A lysine projects from a helix of this Bacteroidota toxin, setting a positive charge among isoleucine and leucine side chains. The site around it takes in neighbouring strands and a second helix, and the binder facing it is a nanobody.

Target sequence: MPKYDFLISIKAKEDLQRIWEYTFENWSENQADDYYLSIVNKIEQICDHPFSGIDCDFIRAGYRKAWIKSHVIFYRLASNHTIEIIRILHQKQDVNPDLFL

Starting nanobody: QVQLQESGGGSVQAGGSLRLSCVASGSVESIFIRDWYRQAPGKQRELVAGINRSGYARYGDFVKGRFTISRDNAKNTVYLQMDSLKPEDTAVYYCAAFDLRRGSPPSEYWGHGTQVTVSS

Predicted structure:
Amino acid sequence: MPKYDFLISIKAKEDLQRIWEYTFENWSENQADDYYLSIVNKIEQICDHPFSGIDCDFIRAGYRKAWIKSHVIFYRLASNHTIEIIRILHQKQDVNPDLFL
Amino acid sequence: QVQLQESGGGSVQAGGSLRLSCVASGSVESIFIRDWYRQAPGKQRELVAGINRSGYARYGDFVKGRFTISRDNAKNTVYLQMDSLKPEDTAVYYCAAFDLRRGSPPSEYWGHGTQVTVSS
């Protein structure tokens, strides 16, 4: 079965960098590596099962979310078997449409 | 480490075409995304196009079908074919590579930029 692939938005790249830096400062380099790579592995799992995330129409039509550890990956299905990673936010962060601009 | 070198910039009249190239060298196997950005004087840098490892492409809204990103994996090169150019496309165009690997933070590498000037 063909696998979906992904693109990462500018904001999501910044989210991933911030997550690594926070984990490194508060725990260790190995934990920071393990944590952000677990997020990357989750993105690849979403590519294998692109409809597995929960619908987030309250943010925008077509947006979906999936959890990994303490974070939520917000994504949408783009054309031609691709997902776009929009944001990677801490699960306790209040979510409003402005975070997705 | 990843090094990026753009080429192919220049001046054209409105309606013309240019093809930009970006060659990547160094530790290129961990690059997930290759992007083109542009920055006009007094404006913020904006995404023009991006391409993932499988060749799927994404474009900024202003492109409206006029530009095409592509890649040649054998040469570690991405291209930006720009057609139907307009004066508002005048900017410095930068290529970027987003790198994910163990032992370093997620990193974005940038080229030095190439000028594109479109005269009316």

Residues are numbered sequentially along each chain, without an antibody numbering scheme. All structures here are predictions, and every change in binding is computed from them rather than measured. Each mutant is made from the parent sequence, the best design so far, and only a mutation that improves on it is kept.

Binder Asn52, in CDR2, lies against target Asp5 and Leu7. Changing Asn52 to Tyr is predicted to loosen the binder's hold. The mutant cannot be placed on the target with confidence, so its contacts are unknown, but a phenol ring may be too large for the space.

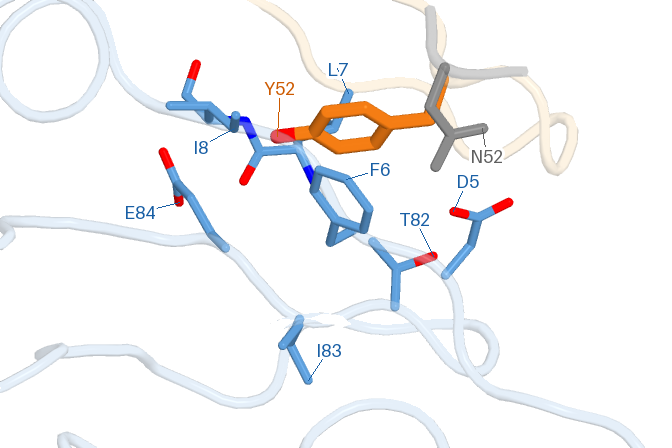
Asn52 to Tyr is overlaid on the parent pose, with the old side chain gray, the new one orange and target residues, including Asp5, Leu7 and Thr82, blue. In every panel, a dashed line is a polar contact in that particular model; the text follows the consensus of the predictions, so the two can differ.

In CDR3, binder Phe98 rests on target Ile8, Leu16 and Lys13, the projecting lysine. The Phe98 to Arg mutant is expected to lose affinity. No reliable binding geometry emerges, plausibly because a positive charge suits neither the aliphatic side chains nor the lysine.

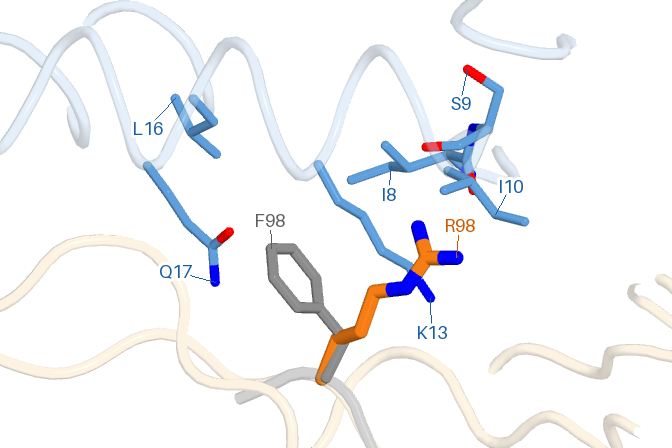
Phe98 to Arg is overlaid on the parent pose near target Ile8, Lys13 and Leu16.

Binder Arg58, in CDR2, touches target Leu7 and forms a salt bridge with target Glu84. In this model, Arg58 to Phe appears to leave the nanobody worse at binding. Its placement becomes uncertain; a phenyl ring might still cover the leucine, but it cannot replace the ion pair.

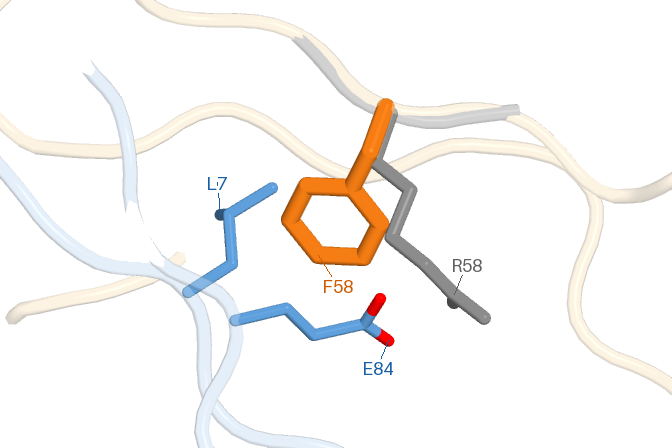
Arg58 to Phe is overlaid on the parent pose beside target Leu7 and Glu84.

Binder Ser104, in CDR3, only grazes target Trp20, Asp33 and Tyr36. Ser104 to Gly tightens the predicted hold and enters the parent sequence. Glycine grazes the same residues, but binder Ile33 gains contact with target Phe6 and Ile8, and binder Asn52 hydrogen-bonds to target Thr82. A salt bridge to target Asp34 and a hydrogen bond to target Gln17 are lost. Glycine's backbone freedom may let the interface settle differently.

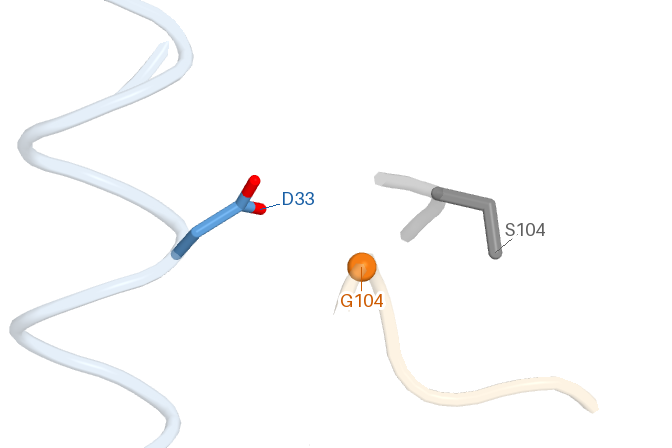
Ser104 to Gly is shown with target Asp33.

In this new parent sequence, binder Phe98 contacts target Ile8 and Lys13. The Phe98 to Arg mutant, made again here, is predicted to lose a great deal of affinity. Once more no dependable complex results, consistent with a poor fit for positive charge beside the lysine.

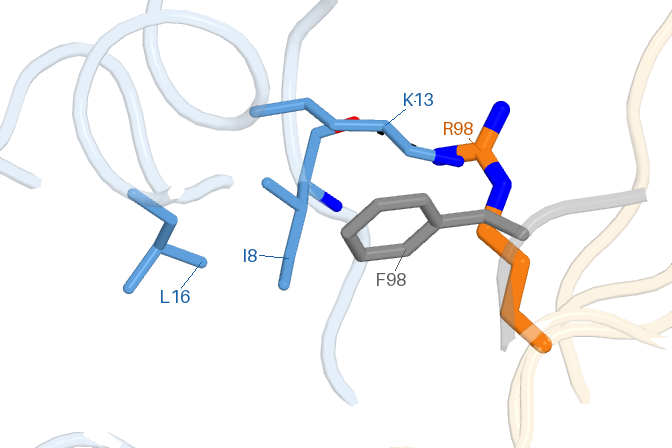
Phe98 to Arg is shown with target Ile8, Lys13 and Leu16.

Binder Phe32, in CDR1, leans on target Phe6. As modelled, Phe32 to Lys makes the nanobody better at binding, and the mutation is carried forward. The lysine still lies against Phe6, probably through its methylene groups. Binder Ser54 and Arg101 gain hydrogen bonds to target Asp5 and Tyr36 respectively, while binder Arg53 loses a salt bridge to Asp5. The ring seems dispensable, though these exchanges offer no single cause for the gain.

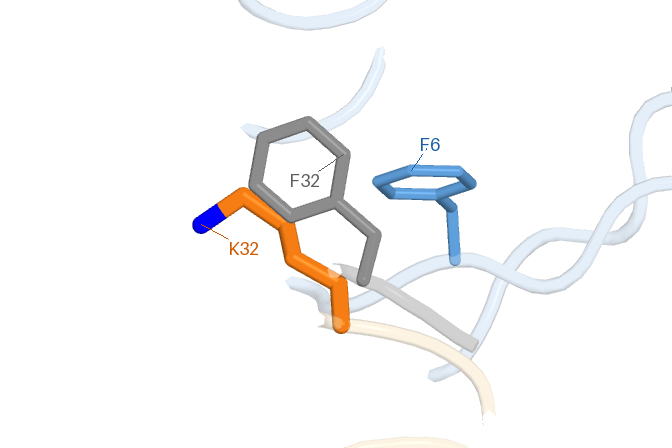
Phe32 to Lys is shown against target Phe6.

Binder Arg102, in CDR3, now lies along target Leu37, hydrogen-bonds to target Asn41 and pairs with target Glu44. Arg102 to Tyr leaves the computed hold looser. The tyrosine finds no lasting contact, suggesting that arginine's reach and charge are what engage this helix.

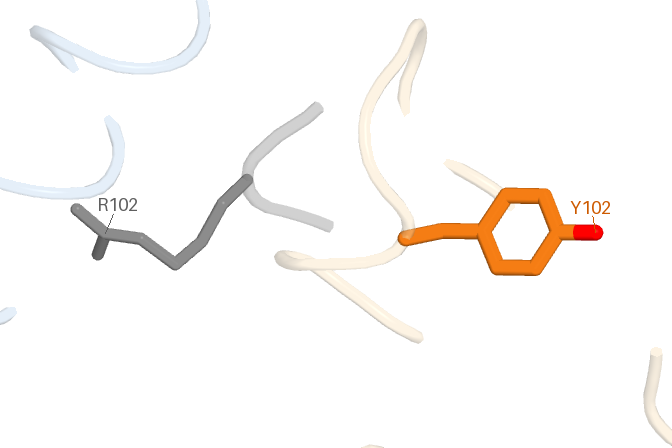
Arg102 to Tyr is shown with the parent overlaid on the new pose and no target residue close enough to draw.

Binder Asn52 at this stage touches target Asp5 and Leu7 and hydrogen-bonds to the target's Thr82 and Phe6 backbone. The Asn52 to Leu mutant is expected to suffer a large loss of affinity. It has no trustworthy placement. Leucine is close to asparagine in size, so the missing amide is a likelier common explanation for the leucine and tyrosine results than bulk alone.

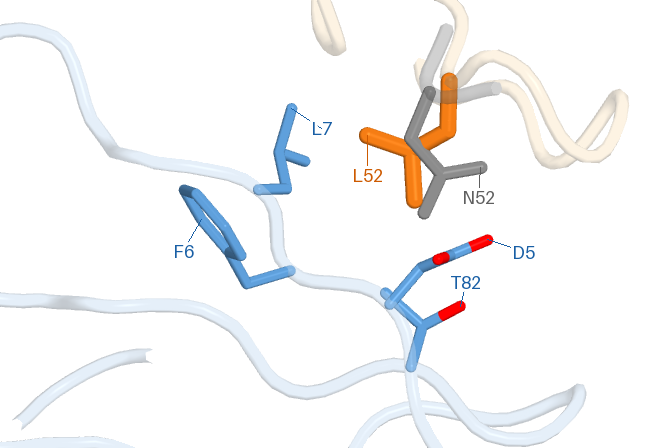
Asn52 to Leu is shown with target Asp5, Phe6, Leu7 and Thr82.

Binder Tyr56, in CDR2, spreads across target Leu7, Ala78, Ser79, Asn80 and Thr82. In the model, Tyr56 to His appears to make binding worse. Histidine keeps only the contact with Thr82, its smaller, more polar ring probably unable to span the patch.

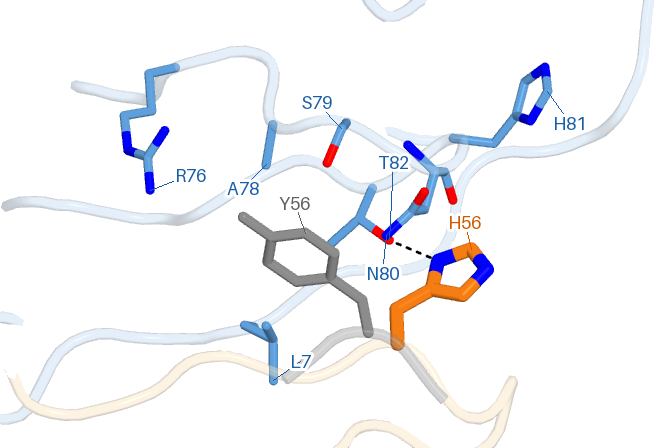
Tyr56 to His is shown with target Leu7 and the stretch from Ala78 to Thr82.

Binder Arg58, still on target Leu7 and Glu84, now also hydrogen-bonds to the backbone of target Ile8 and sits near the like charge of target Lys13. Arg58 to Glu leaves the predicted hold far looser. The glutamate loses these contacts and lies close to Glu84. Turning attraction into repulsion likely outweighs any relief beside the lysine.

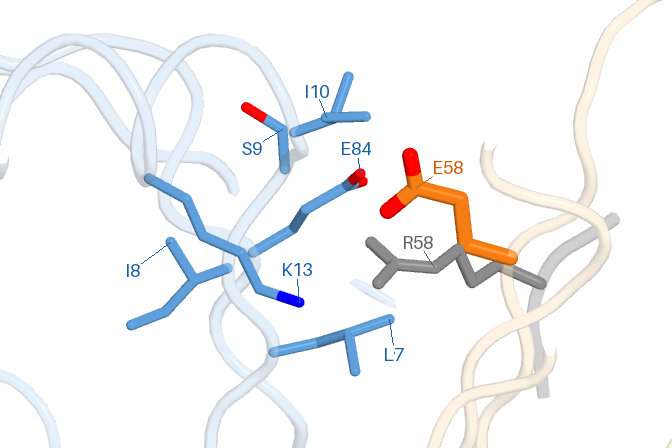
Arg58 to Glu is shown with target Leu7, Ile8, Lys13 and Glu84.

Binder Glu29, in CDR1, has no persistent contact with the target. The Glu29 to Phe mutant is predicted to lose affinity. Phenylalanine finds no partner either, while binder Ser54 loses contacts with target Asp5 and binder Pro106 gains them with target Gln17 and Trp20. Nothing at the mutated position explains the loss.

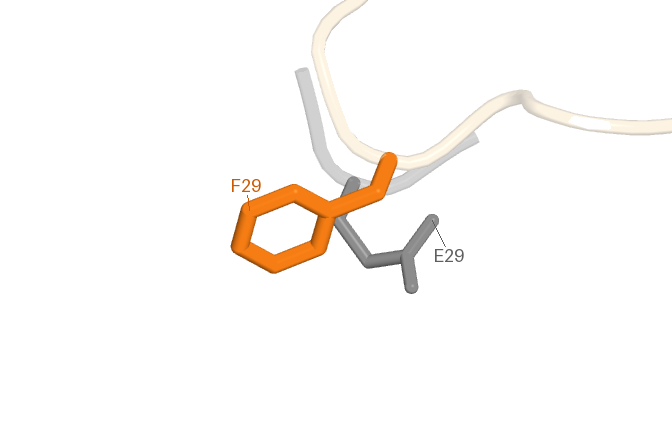
Glu29 to Phe is shown with no target residue near enough to draw.

Binder Leu100, in CDR3, nestles among target Phe6, Tyr36 and Val40. Leu100 to Tyr appears, in this model, to leave a poorer binder. The tyrosine touches target Phe6 and Ile8 and makes a backbone hydrogen bond to Tyr36, but gives up Val40. Its neighbours Arg101 and Arg102 lose contacts with target Tyr36 and Leu37 respectively, so the larger ring may displace the loop.

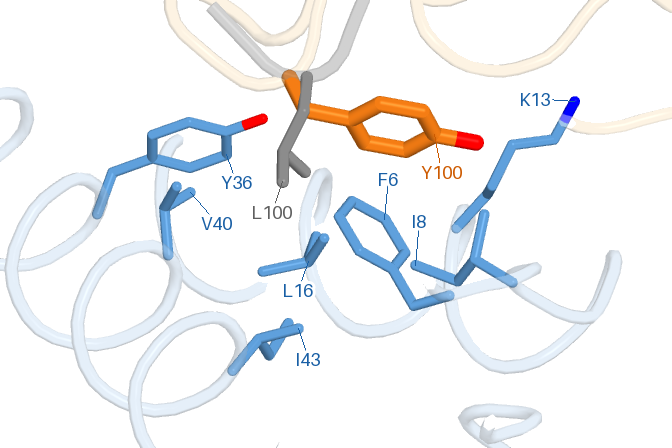
Leu100 to Tyr is shown among target Phe6, Ile8, Tyr36 and Val40.

Arg58 to Trp replaces the binder side chain that joins target Leu7, Glu84 and the Ile8 backbone. The modelled hold is looser than that of the parent sequence. Tryptophan retains only the packing against Leu7. Together with phenylalanine and glutamate, it suggests that this position depends on arginine's charge and hydrogen bonding.

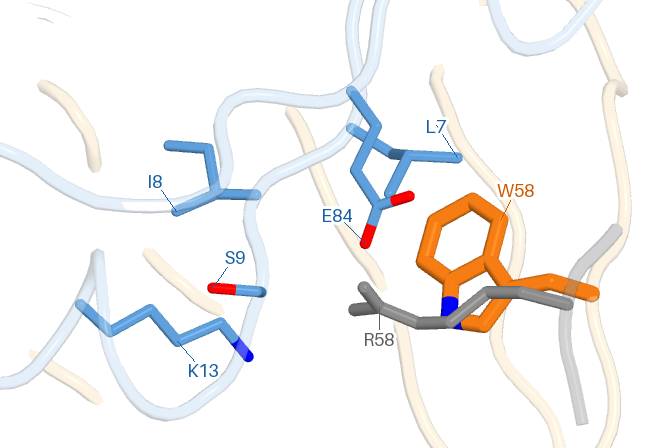
Arg58 to Trp is shown with target Leu7, Ile8 and Glu84.

Binder Asp35, in CDR1, forms a salt bridge with target Lys13. The Asp35 to Arg mutant is expected to lose affinity heavily. No convincing arrangement of the complex is found, presumably because a long cationic side chain now faces the lysine where a short anionic one paired with it.

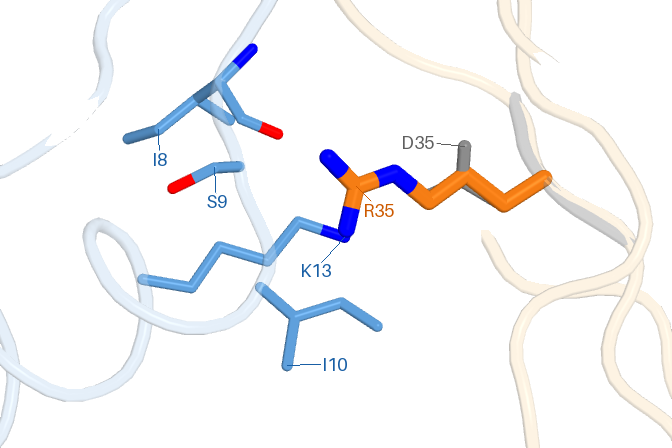
Asp35 to Arg is overlaid on the parent pose near target Ile8, Ile10 and Lys13.

Binder Ile33, in CDR1, lies along the target strand at Phe6, Leu7 and Ile8. As computed, Ile33 to Leu leaves the nanobody worse at binding. Leucine touches the same residues, but CDR3 contacts rearrange, with binder Arg102 releasing target Leu37 and Asn41. Isoleucine's branching near the backbone may seat the binder better, though the local contacts reveal no difference.

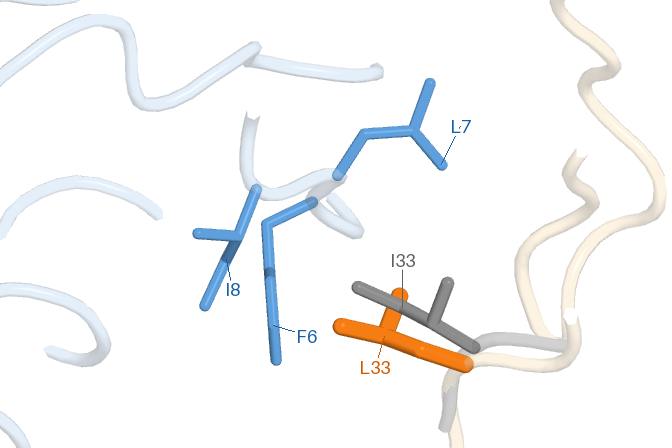
Ile33 to Leu is shown along target Phe6, Leu7 and Ile8.

Binder Ser107, in CDR3, has no regular partner on the target. Ser107 to Ala is predicted to tighten the hold, and it joins the parent sequence. Alanine has no partner either, and no contact changes elsewhere. An effect on loop conformation is possible, but the contacts do not explain the gain.

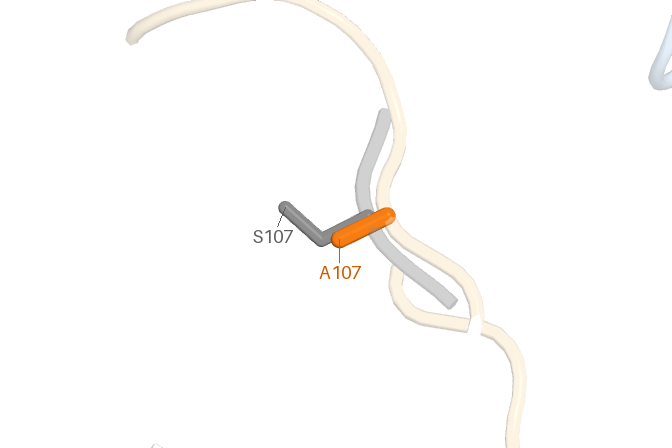
Ser107 to Ala is shown with no target residue within drawing distance.

Tyr56 to Leu removes the binder ring that covers target Leu7, Ala78, Ser79, Asn80 and Thr82. This mutant is expected to lose affinity. Leucine keeps Leu7, Asn80 and Thr82 but misses Ala78 and Ser79. As with histidine, a smaller side chain seems to cover too little of the surface.

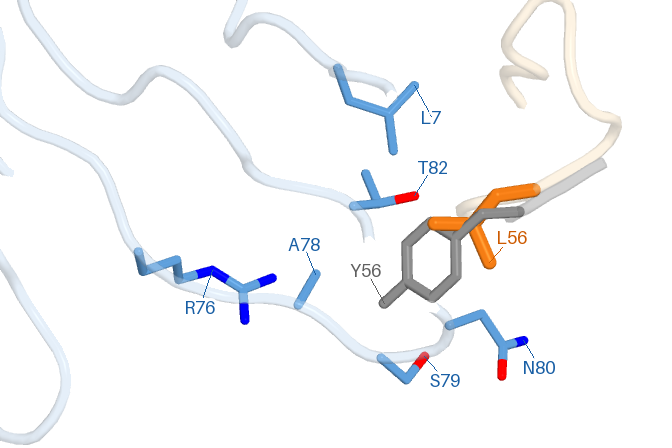
Tyr56 to Leu is shown with target Leu7, Ala78, Ser79, Asn80 and Thr82.

Binder Leu100 now contacts target Phe6, Val40 and Ile43, with a backbone hydrogen bond to target Tyr36. In this model, Leu100 to Arg appears to weaken binding. Arginine keeps Val40 but leaves the others, touching target Leu37 and hydrogen-bonding to target Asn41 instead. Like the tyrosine result, this suggests that the nonpolar cluster prefers a compact aliphatic side chain.

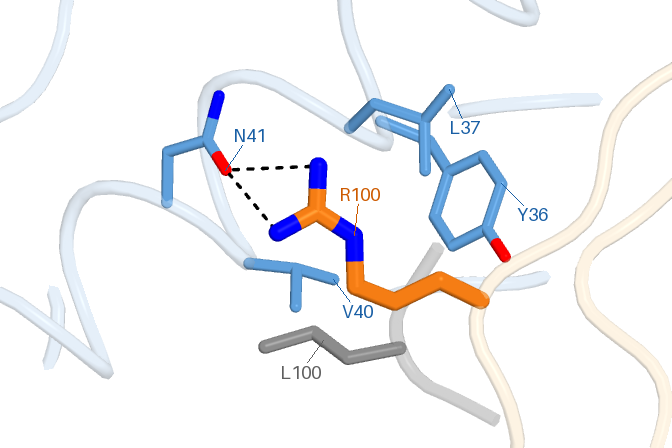
Leu100 to Arg is shown near target Tyr36, Leu37, Val40 and Asn41, with the parent overlaid on the new pose.

Binder Ile51, in CDR2, just brushes target Leu7. Ile51 to Arg leaves the predicted hold much looser. Arginine makes no stable contact, and the binder shifts, parting its Lys32 from target Phe6 and its Pro106 from target Leu16. This position usually faces a nanobody's core, so a charge here may disturb the support for CDR2.

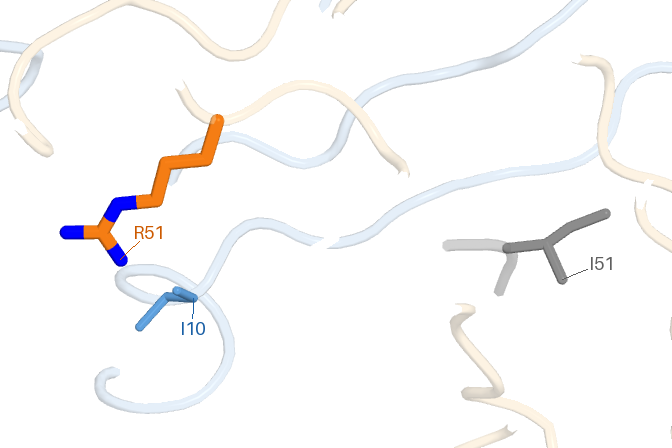
Ile51 to Arg is shown near target Ile10, with the parent overlaid on the new pose.

The best design overall carries Ser104 to Gly, Phe32 to Lys and Ser107 to Ala. It is predicted to bind far better than the starting nanobody, and its interface is modelled with confidence.

Final nanobody: QVQLQESGGGSVQAGGSLRLSCVASGSVESIKIRDWYRQAPGKQRELVAGINRSGYARYGDFVKGRFTISRDNAKNTVYLQMDSLKPEDTAVYYCAAFDLRRGGPPAEYWGHGTQVTVSS

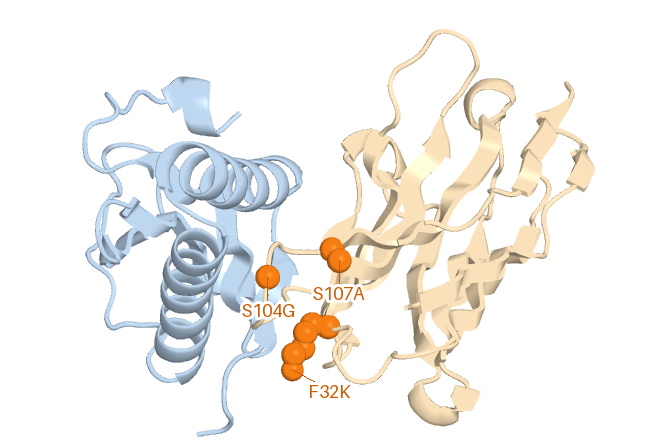
The whole final complex is shown with the target pale blue, the binder pale orange and the side chains that differ from the start as orange spheres.

The predictions favor a binder that covers the target strand from Asp5 to Ile8 while answering the charges around it. On the binder, that means a beta-branched isoleucine at 33, a small hydrogen-bonding amide at 52 and a broad aromatic ring at 56. Phenylalanine at 98 suits target Ile8 and Lys13, and leucine at 100 suits target Phe6, Val40 and Ile43. The favored charges are an acid at binder position 35 for target Lys13, and arginines at 58 and 102 for target Glu84 and Glu44.

The predicted gains lie at positions with little or no direct contact: lysine at 32, and the small residues glycine and alanine at 104 and 107. The same predictions argue against reversing a salt bridge, trading an ion-paired arginine for a ring, shrinking the side chain at 56, enlarging the one at 100, or putting a positive charge at binder positions 51 and 98.